The target is the GIY-YIG domain of UvrABC system protein C from Porphyromonas gingivalis.

Target sequence: EKPGCYQYFDEDGKVIYVGKAKNLRRRVSSYFYKEHADRKTRILVRQIRSIKYIVVDSEGDALLLENSLIKEYQPRYNV

Starting minibinder sequence: SNFNEGNGVYGMILAILDEAISEYLRLHEEGVSPEEAVERFVKKMKEEGIPIPEDLRETILNIFKQIEEQLQ

Predicted structure:
Amino acid sequence: EKPGCYQYFDEDGKVIYVGKAKNLRRRVSSYFYKEHADRKTRILVRQIRSIKYIVVDSEGDALLLENSLIKEYQPRYNV
Amino acid sequence: SNFNEGNGVYGMILAILDEAISEYLRLHEEGVSPEEAVERFVKKMKEEGIPIPEDLRETILNIFKQIEEQLQ
């Protein structure tokens, strides 16, 4: 694995999400997902214009960078 | 003001994307192309009961291609 952090940018170059490559999938409610996914998918994917992937040396560094970028940019799609 | 009703779905889509990227990073080390990787990921998600709509599939593919370029 290559620990890392990434950012999604919209068409204006604004950071709209900061994420980390990890295998921490939670169960997706198939009813809720299926009912709403088409519209929300269209909205979200239209905003994602590019990704920047940032390789770091460890998972701990990836977590620190993720937190720092979220604090700095307050991206629309991070909770 | 009640703009939060859709946040759960956006979170689920983003989680799908995070998992897709995790899978691709492993497959990339094995020499798997973005095109084959997205096919394998979509199949895996379908088997887990999470169908991937076509516009999400295309976005995943484009993300994989951009990551491939950045890791060269």
């Amino acid at each position: 694995e290559k620990p890392g952090c990434y950012q999604y940018f919209d068409e204006d170059g604004k950071v709209i999400y900061v994420g980390k490559a990890k295998n921490l999938r939670r169960r997706v409610s198939s009813y809720f997902y299926k009912e709403h996914a088409d519209r929300k998918t269209r909205i979200l994917v239209r905003q994602i214009r590019s990704i920047k992937y940032i390789v770091v040396d460890s998972e701990g560094d990836a977590l620190l960078l993720e937190n720092s970028l979220i604090k700095e940019y307050q991206p629309r799609y991070n909770v | 003001s009640n703009f939060n009703e859709g946040n759960g779905v956006y979170g689920m889509i983003l989680a799908i994307l995070d998992e897709a990227i995790s899978e691709y990073l492993r497959l990339h080390e094995e020499g798997v192309s973005p095109e084959e990787a997205v096919e394998r990921f979509v199949k895996k998600m379908k088997e887990e009961g999470i169908p991937i709509p076509e516009d999400l599939r295309e976005t995943i593919l484009n993300i994989f291609k951009q990551i491939e370029e950045q890791l060269q």

All structures and changes in binding described here are computed, not measured.

## Candidate 1: I21Y

I21Y, in the binder's first helix, is predicted to impair binding severely. In the starting design, which is the template, I21 rests against Y6 on a strand of the target. With tyrosine there, the complex cannot be modelled reliably. A plausible reading is that this site suits the compact shape of isoleucine and has too little room for a phenol ring.

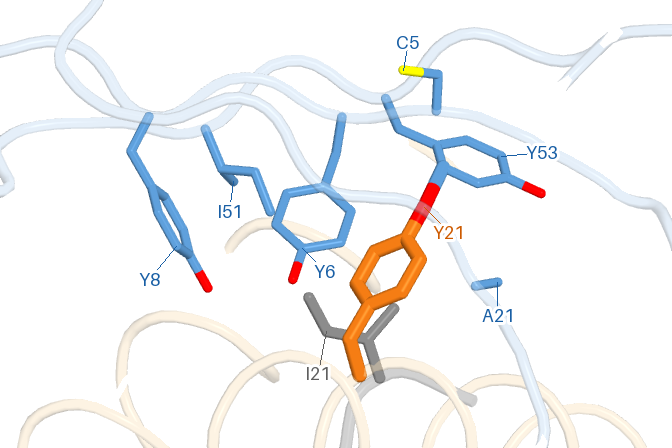
I21Y near target Y6, Y8, A21, I51 and Y53, with the old side chain in gray, the new one in orange and target residues in blue. These views use one predicted model apiece and draw its polar contacts as dashes; a bond that most other predictions lack is treated as absent in the text.

## Candidate 2: L14D

Also in helix 1, L14D is computed to be highly unfavorable. The template's leucine sits among target Y8, Y17, L44 and Y77, and the variant has no dependable bound arrangement. Aspartate is short, charged and costly to remove from water, so it probably cannot stand in for leucine in this largely nonpolar pocket.

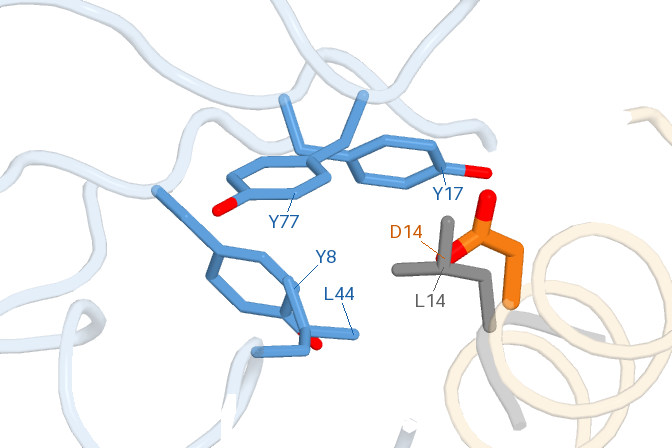
L14D among target Y8, Y17, L44 and Y77.

## Candidate 3: F3Y

F3Y is predicted to be harmless, leaving binding about the same. F3 lies in the binder's N-terminal loop and only grazes target R76, while the tyrosine makes no lasting contact. The added hydroxyl seems to matter little this far out, and the template keeps F3.

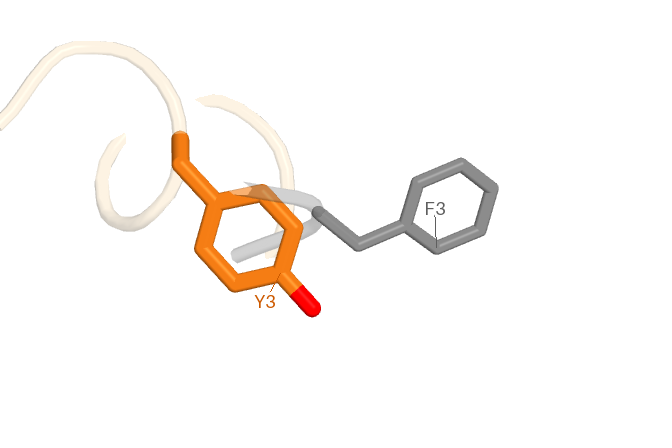
F3Y, with the old binder laid onto the new pose and no target residue near enough to draw.

## Candidate 4: I67K

In helix 3, I67K is predicted to be very harmful. Binder I67 makes a hydrophobic contact with I51 on a target strand, whereas the lysine variant cannot be placed on the target with confidence. Replacing a compact, branched side chain with a long, charged one likely spoils that nonpolar fit.

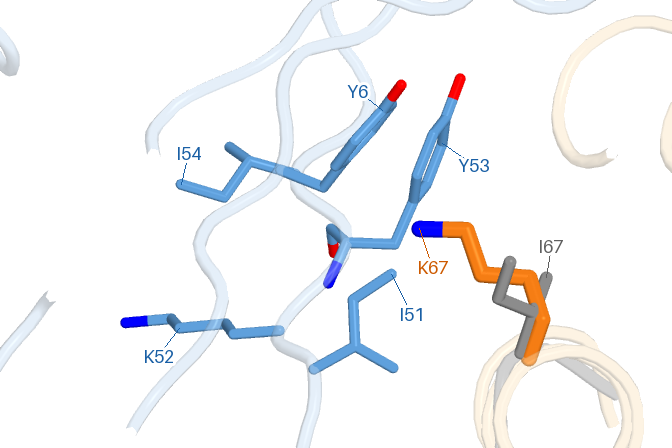
I67K near target Y6, I51, K52 and Y53, with the variant laid onto the earlier design's pose.

## Candidate 5: L14I

The computed effect of L14I is strongly unfavorable. Isoleucine still touches target Y17 and L44 but loses leucine's contacts with Y8 and Y77. Elsewhere, binder M12 parts from target F32, and binder E29 comes close to the like-charged target E1.

The two side chains are isomers, so hydrophobicity alone is evidently not enough. Leucine branches farther from the backbone, which may be what lets it reach across the pocket. It is also generally more comfortable in a helix.

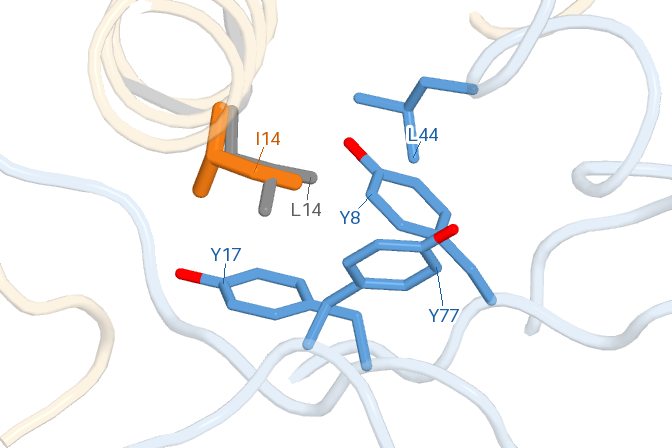
L14I with target Y8, Y17, L44 and Y77.

## Candidate 6: L17H

L17H, one turn along helix 1, is predicted to impair binding. Leucine lies against target Y8, and histidine keeps that contact while adding a hydrogen bond to it. Nearby, binder D18 gains contact and a backbone hydrogen bond with target Y6 but stops packing against target Y17, and binder I13 loses target L44. The new hydrogen bonds apparently do not repay the cost of a polar ring here and the disturbed packing around it.

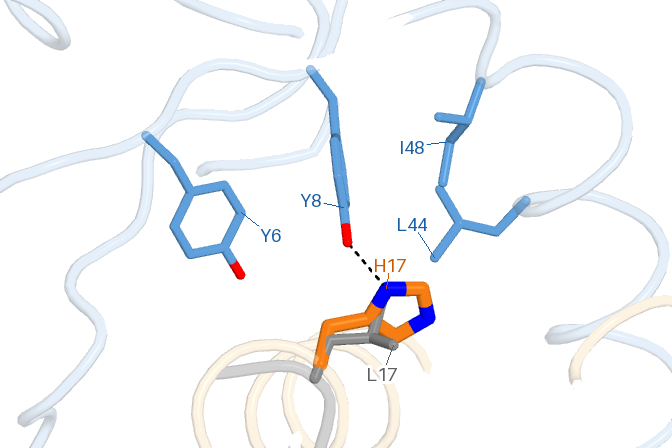
L17H near target Y6, Y8, L44 and I48.

## Candidate 7: Y10W

Enlarging the ring with Y10W is computed to be unfavorable. Binder Y10, in helix 1, touches K40, I43 and L44 on a target helix, as well as Y77 in a loop. Tryptophan retains only K40 and Y77. The broader indole presumably cannot settle against the aliphatic I43 and L44 as tyrosine does.

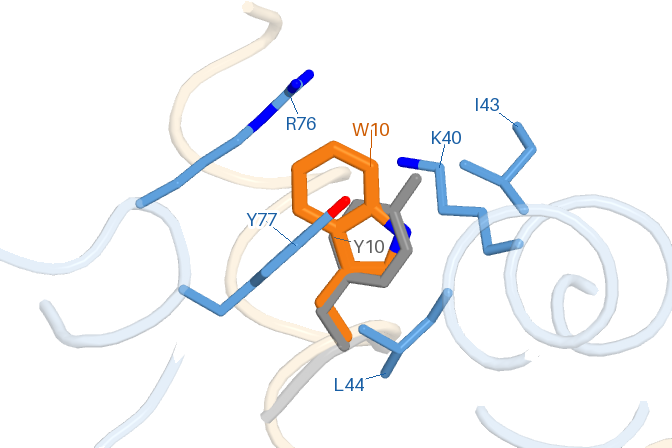
Y10W beside target K40, I43, L44, R76 and Y77.

## Candidate 8: T59V and I63F

Together, the helix 3 edits T59V and I63F are predicted to impair binding greatly. Valine preserves threonine's contact with target V45. Phenylalanine keeps isoleucine's contact with target Y8 and extends to I48 and I51. Binder P53 also gains target A37 and D38, while binder Q66 loses target S50.

The added contacts do not explain the result. The ring may nudge helix 3 out of place, but the effects of the two edits cannot be separated.

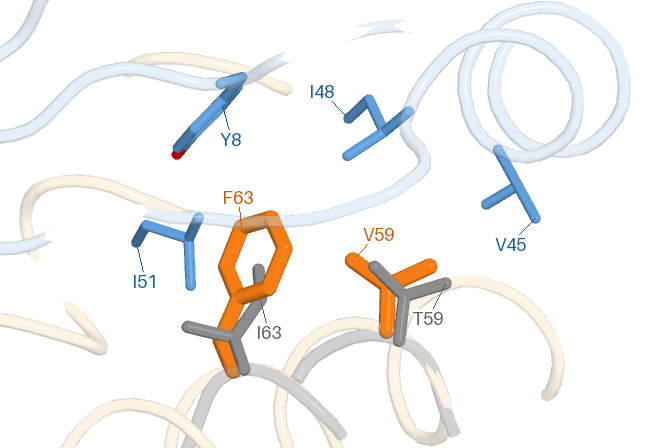
I63F and T59V with target Y8, V45, I48 and I51.

## Candidate 9: I21M

Binding is predicted to be impaired by I21M, though less than by I21Y. Methionine holds isoleucine's contact with target Y6 and adds target A21, while binder I67 picks up target Y53. These contacts offer no clear cause for the decline. Taken with the tyrosine result, it suggests that the site prefers a short, branched side chain to a longer one, whether flexible or rigid.

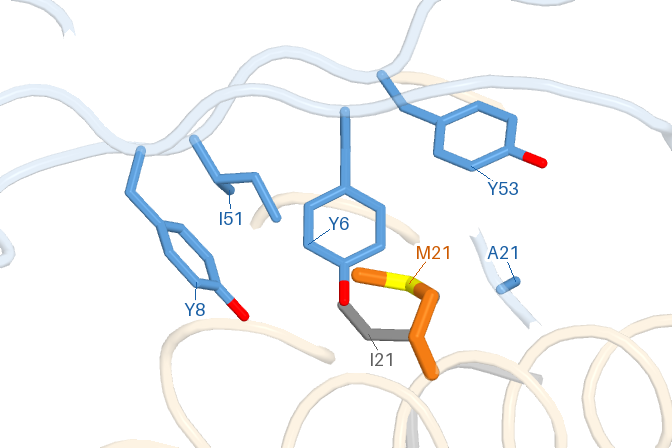
I21M near target Y6, Y8, A21, I51 and Y53.

## Candidate 10: S22H and Q70I

S22H in helix 1, combined with Q70I in helix 3, is computed to be very unfavorable. Histidine touches target A21 and K22, just as serine does. Binder Q70, however, hydrogen-bonds to the backbone of target I51 and Y53, and isoleucine can only lean against Y53. Other contacts shift too: binder E19 gains a hydrogen bond to the backbone of target L24, while binder M12 and Q66 lose target F32 and S50, respectively.

An exposed strand backbone suits an amide partner, so losing the glutamine is a plausible cause. The bulkier histidine may also contribute.

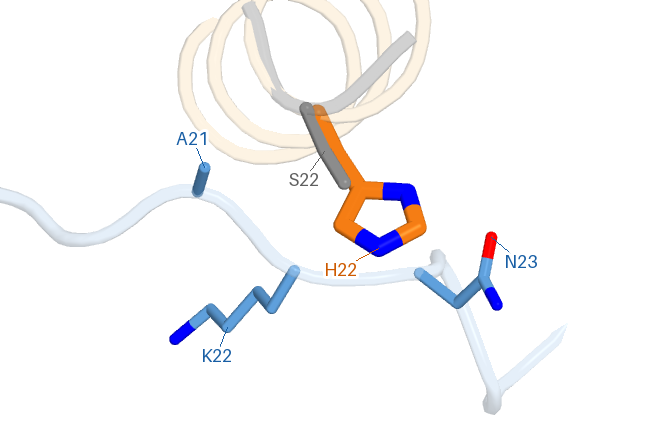
S22H beside target A21, K22 and N23.

## Candidate 11: R26E and I67F

The pair R26E and I67F is predicted to be harmful. Position 26, in helix 1, has no persistent target contact as either arginine or glutamate. At position 67, phenylalanine keeps target I51 and spreads onto Y6 and Y53. Binder L25 meanwhile loses target Y53, and binder P51 gains packing with target Y33.

The ring may be crowding the place where helices 1 and 3 meet the target's strands. That would fit a preference for a compact nonpolar residue, as I67K suggests, but an effect of the charge reversal cannot be excluded.

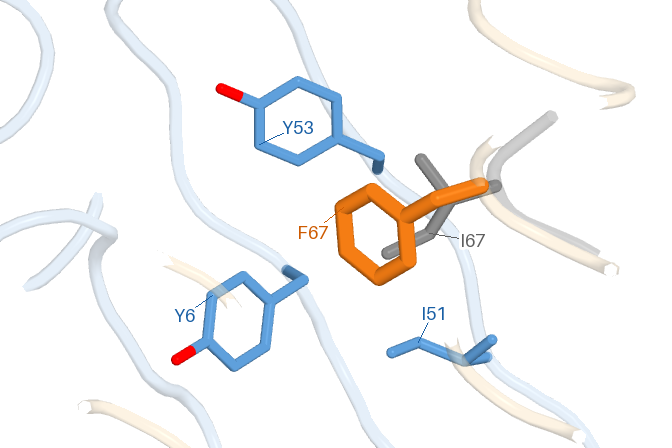
I67F with target Y6, I51 and Y53.

## Candidate 12: D18P and E19L

The neighboring edits D18P and E19L are predicted to impair binding sharply. In the template, D18 hydrogen-bonds to target Y6 and Y17, while E19 only brushes target K22. The variant yields no trustworthy model of the complex. Proline removes the carboxylate and tends to break a helix, here in the middle of helix 1. It is the likelier cause, although neither edit is tested alone.

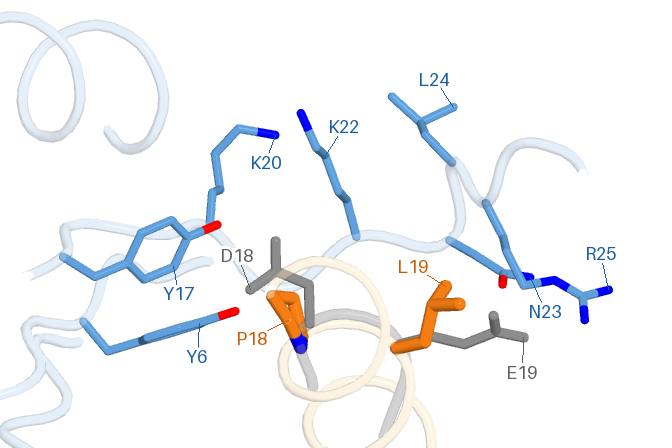
D18P and E19L near target Y6, Y17, K22, N23 and L24, with the variant laid onto the earlier design's pose.

## Candidate 13: L56E and Q66I

L56E and Q66I, both in helix 3, are computed to be strongly unfavorable together. Binder L56 lies against target T41, and Q66 touches target S50 and I51 while hydrogen-bonding to the I51 backbone. The variant's position on the target is too uncertain to interpret. One edit puts a charge at a packing contact and the other removes a hydrogen-bonding amide, so either could be responsible.

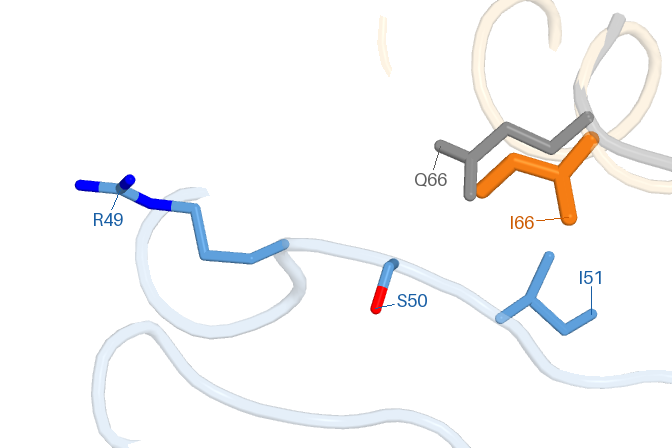
Q66I near target R49, S50 and I51, with the variant laid onto the earlier design's pose.

## Candidate 14: E19D and D55E

E19D in helix 1 and D55E in helix 3 are together predicted to improve binding. Shortening residue 19 removes its faint contact with target K22. At position 55, aspartate only skims target T41, R42 and V45, whereas glutamate packs against V45 and R46 and forms a salt bridge with R46. Binder I21 also gains target Y8.

The extra methylene probably brings the carboxylate within reach of the arginine, though the gain belongs to the pair of edits. Both are carried into the new template.

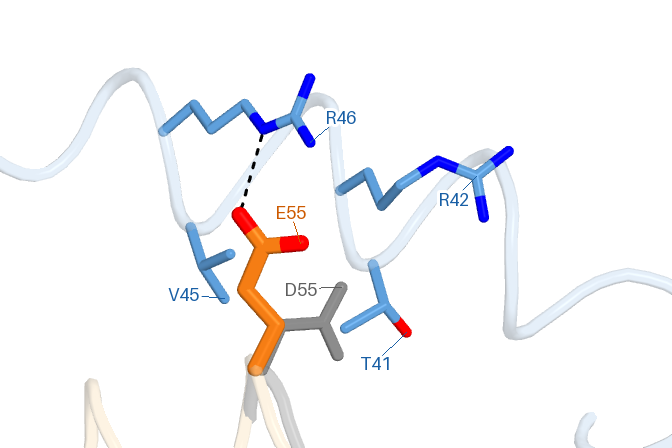
D55E with target T41, R42, V45 and R46.

## Candidate 15: S22A

On the new template, S22A is predicted to be helpful. Serine now makes only marginal contact with target K22, while alanine nestles against both A21 and K22. Binder D18 and D19 gain backbone-to-backbone hydrogen bonds with K22, and D19 touches target N23, although binder I21 gives up target Y8.

Alanine is small and favors a helix, which may let this part of helix 1 sit closer to the target loop. The edit joins E19D and D55E in the template.

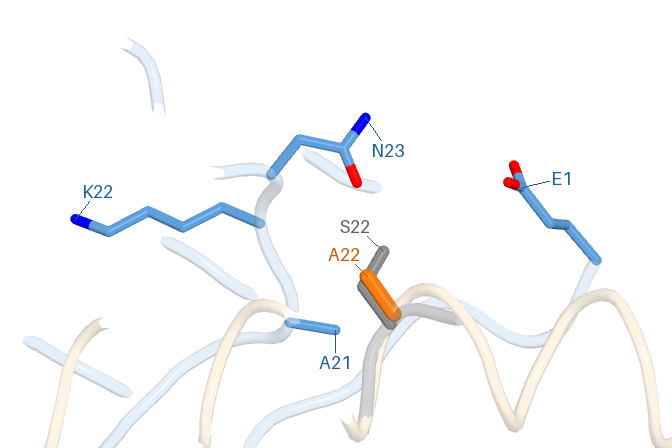
S22A near target E1, A21, K22 and N23.

## Candidate 16: M45T and E55S

M45T with E55S is computed to be unfavorable. M45, in helix 2, is at the fringe of target L24, and threonine has no consistent contact. Serine at position 55 loses the salt bridge to target R46 and only skims T41, R42 and V45, much as aspartate does. Binder I63 also loses target I51, while binder P51 gains packing with target Y33.

This supports the idea that position 55 needs both length and negative charge, though M45T could also unsettle the binder's fold. The template keeps M45 and E55.

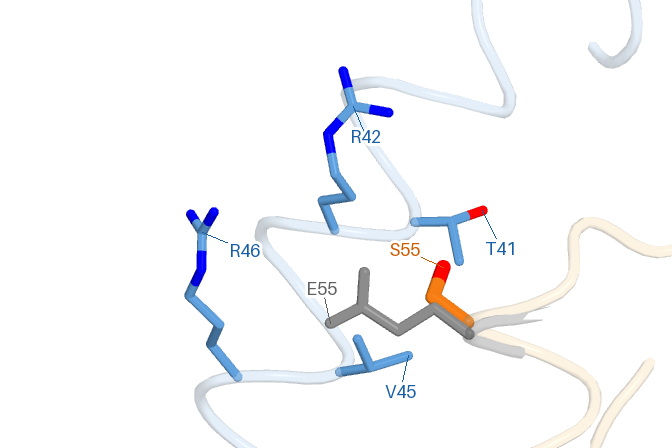
E55S beside target T41, R42, V45 and R46.

## Candidate 17: L14A

L14A is predicted to be very harmful. Without the leucine that spans target Y8, Y17, L44 and Y77, no reliable bound structure emerges. A methyl group presumably leaves the pocket mostly empty. Aspartate, isoleucine and alanine all fare much worse than leucine, suggesting that polarity, shape and size each matter here.

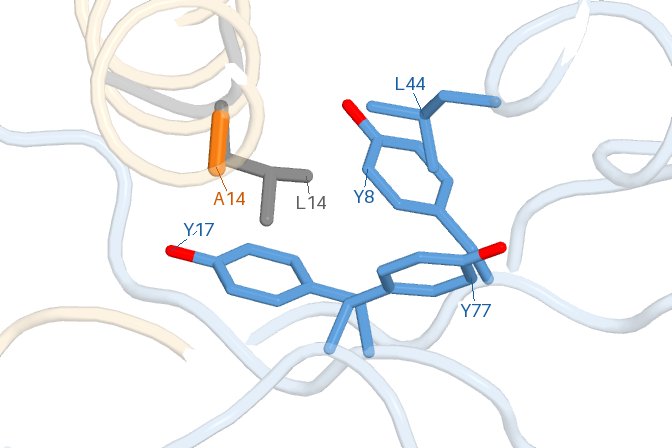
L14A among target Y8, Y17, L44 and Y77.

## The resulting design

The best design overall is candidate 15, carrying E19D, S22A and D55E. Its interface is modelled with confidence, and it is predicted to bind far better than the starting design.

Final sequence: SNFNEGNGVYGMILAILDDAIAEYLRLHEEGVSPEEAVERFVKKMKEEGIPIPEELRETILNIFKQIEEQLQ

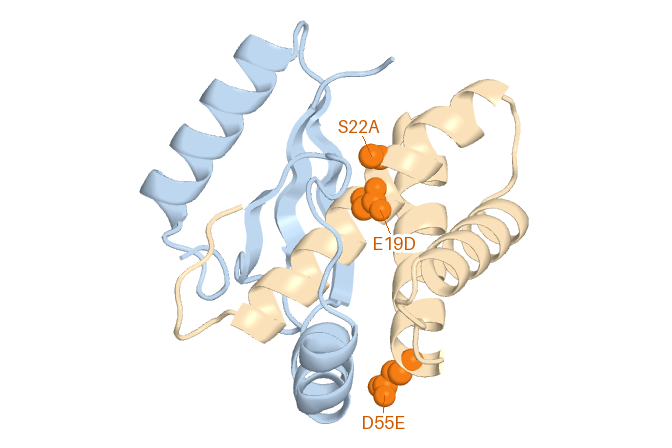
The whole final complex, with the target in pale blue, the binder in pale orange and the side chains that differ from the start as orange spheres.

## What this target wants

The predictions favor a closely fitted hydrophobic face on binder helix 1. Its most clearly supported residue is L14, in the pocket of target Y8, Y17, L44 and Y77. Around it, they favor binder Y10 against target I43 and L44, binder L17 against target Y8, and binder I21 against target Y6. Binder V9, M12, I13 and I16 extend this face toward target F32, Y33 and K40, but are untested. On helix 3, compact nonpolar side chains appear to suit positions 63 and 67, next to target I51.

The favored polar contacts are binder D18 with target Y6 and Y17, binder Q66 and Q70 with the target's strand backbone, and binder E55 with target R46. The evidence for each comes from paired edits. Alanine at binder position 22, beside the target's A21 and K22, is supported by a single edit.

The predictions argue against charges or polar rings at the hydrophobic contacts, bulkier side chains in sites already filled, a smaller or differently branched residue at position 14, and probably proline within helix 1. Extra contacts alone are a poor guide. The computed gains come from small adjustments at the edge of the interface that leave its core intact.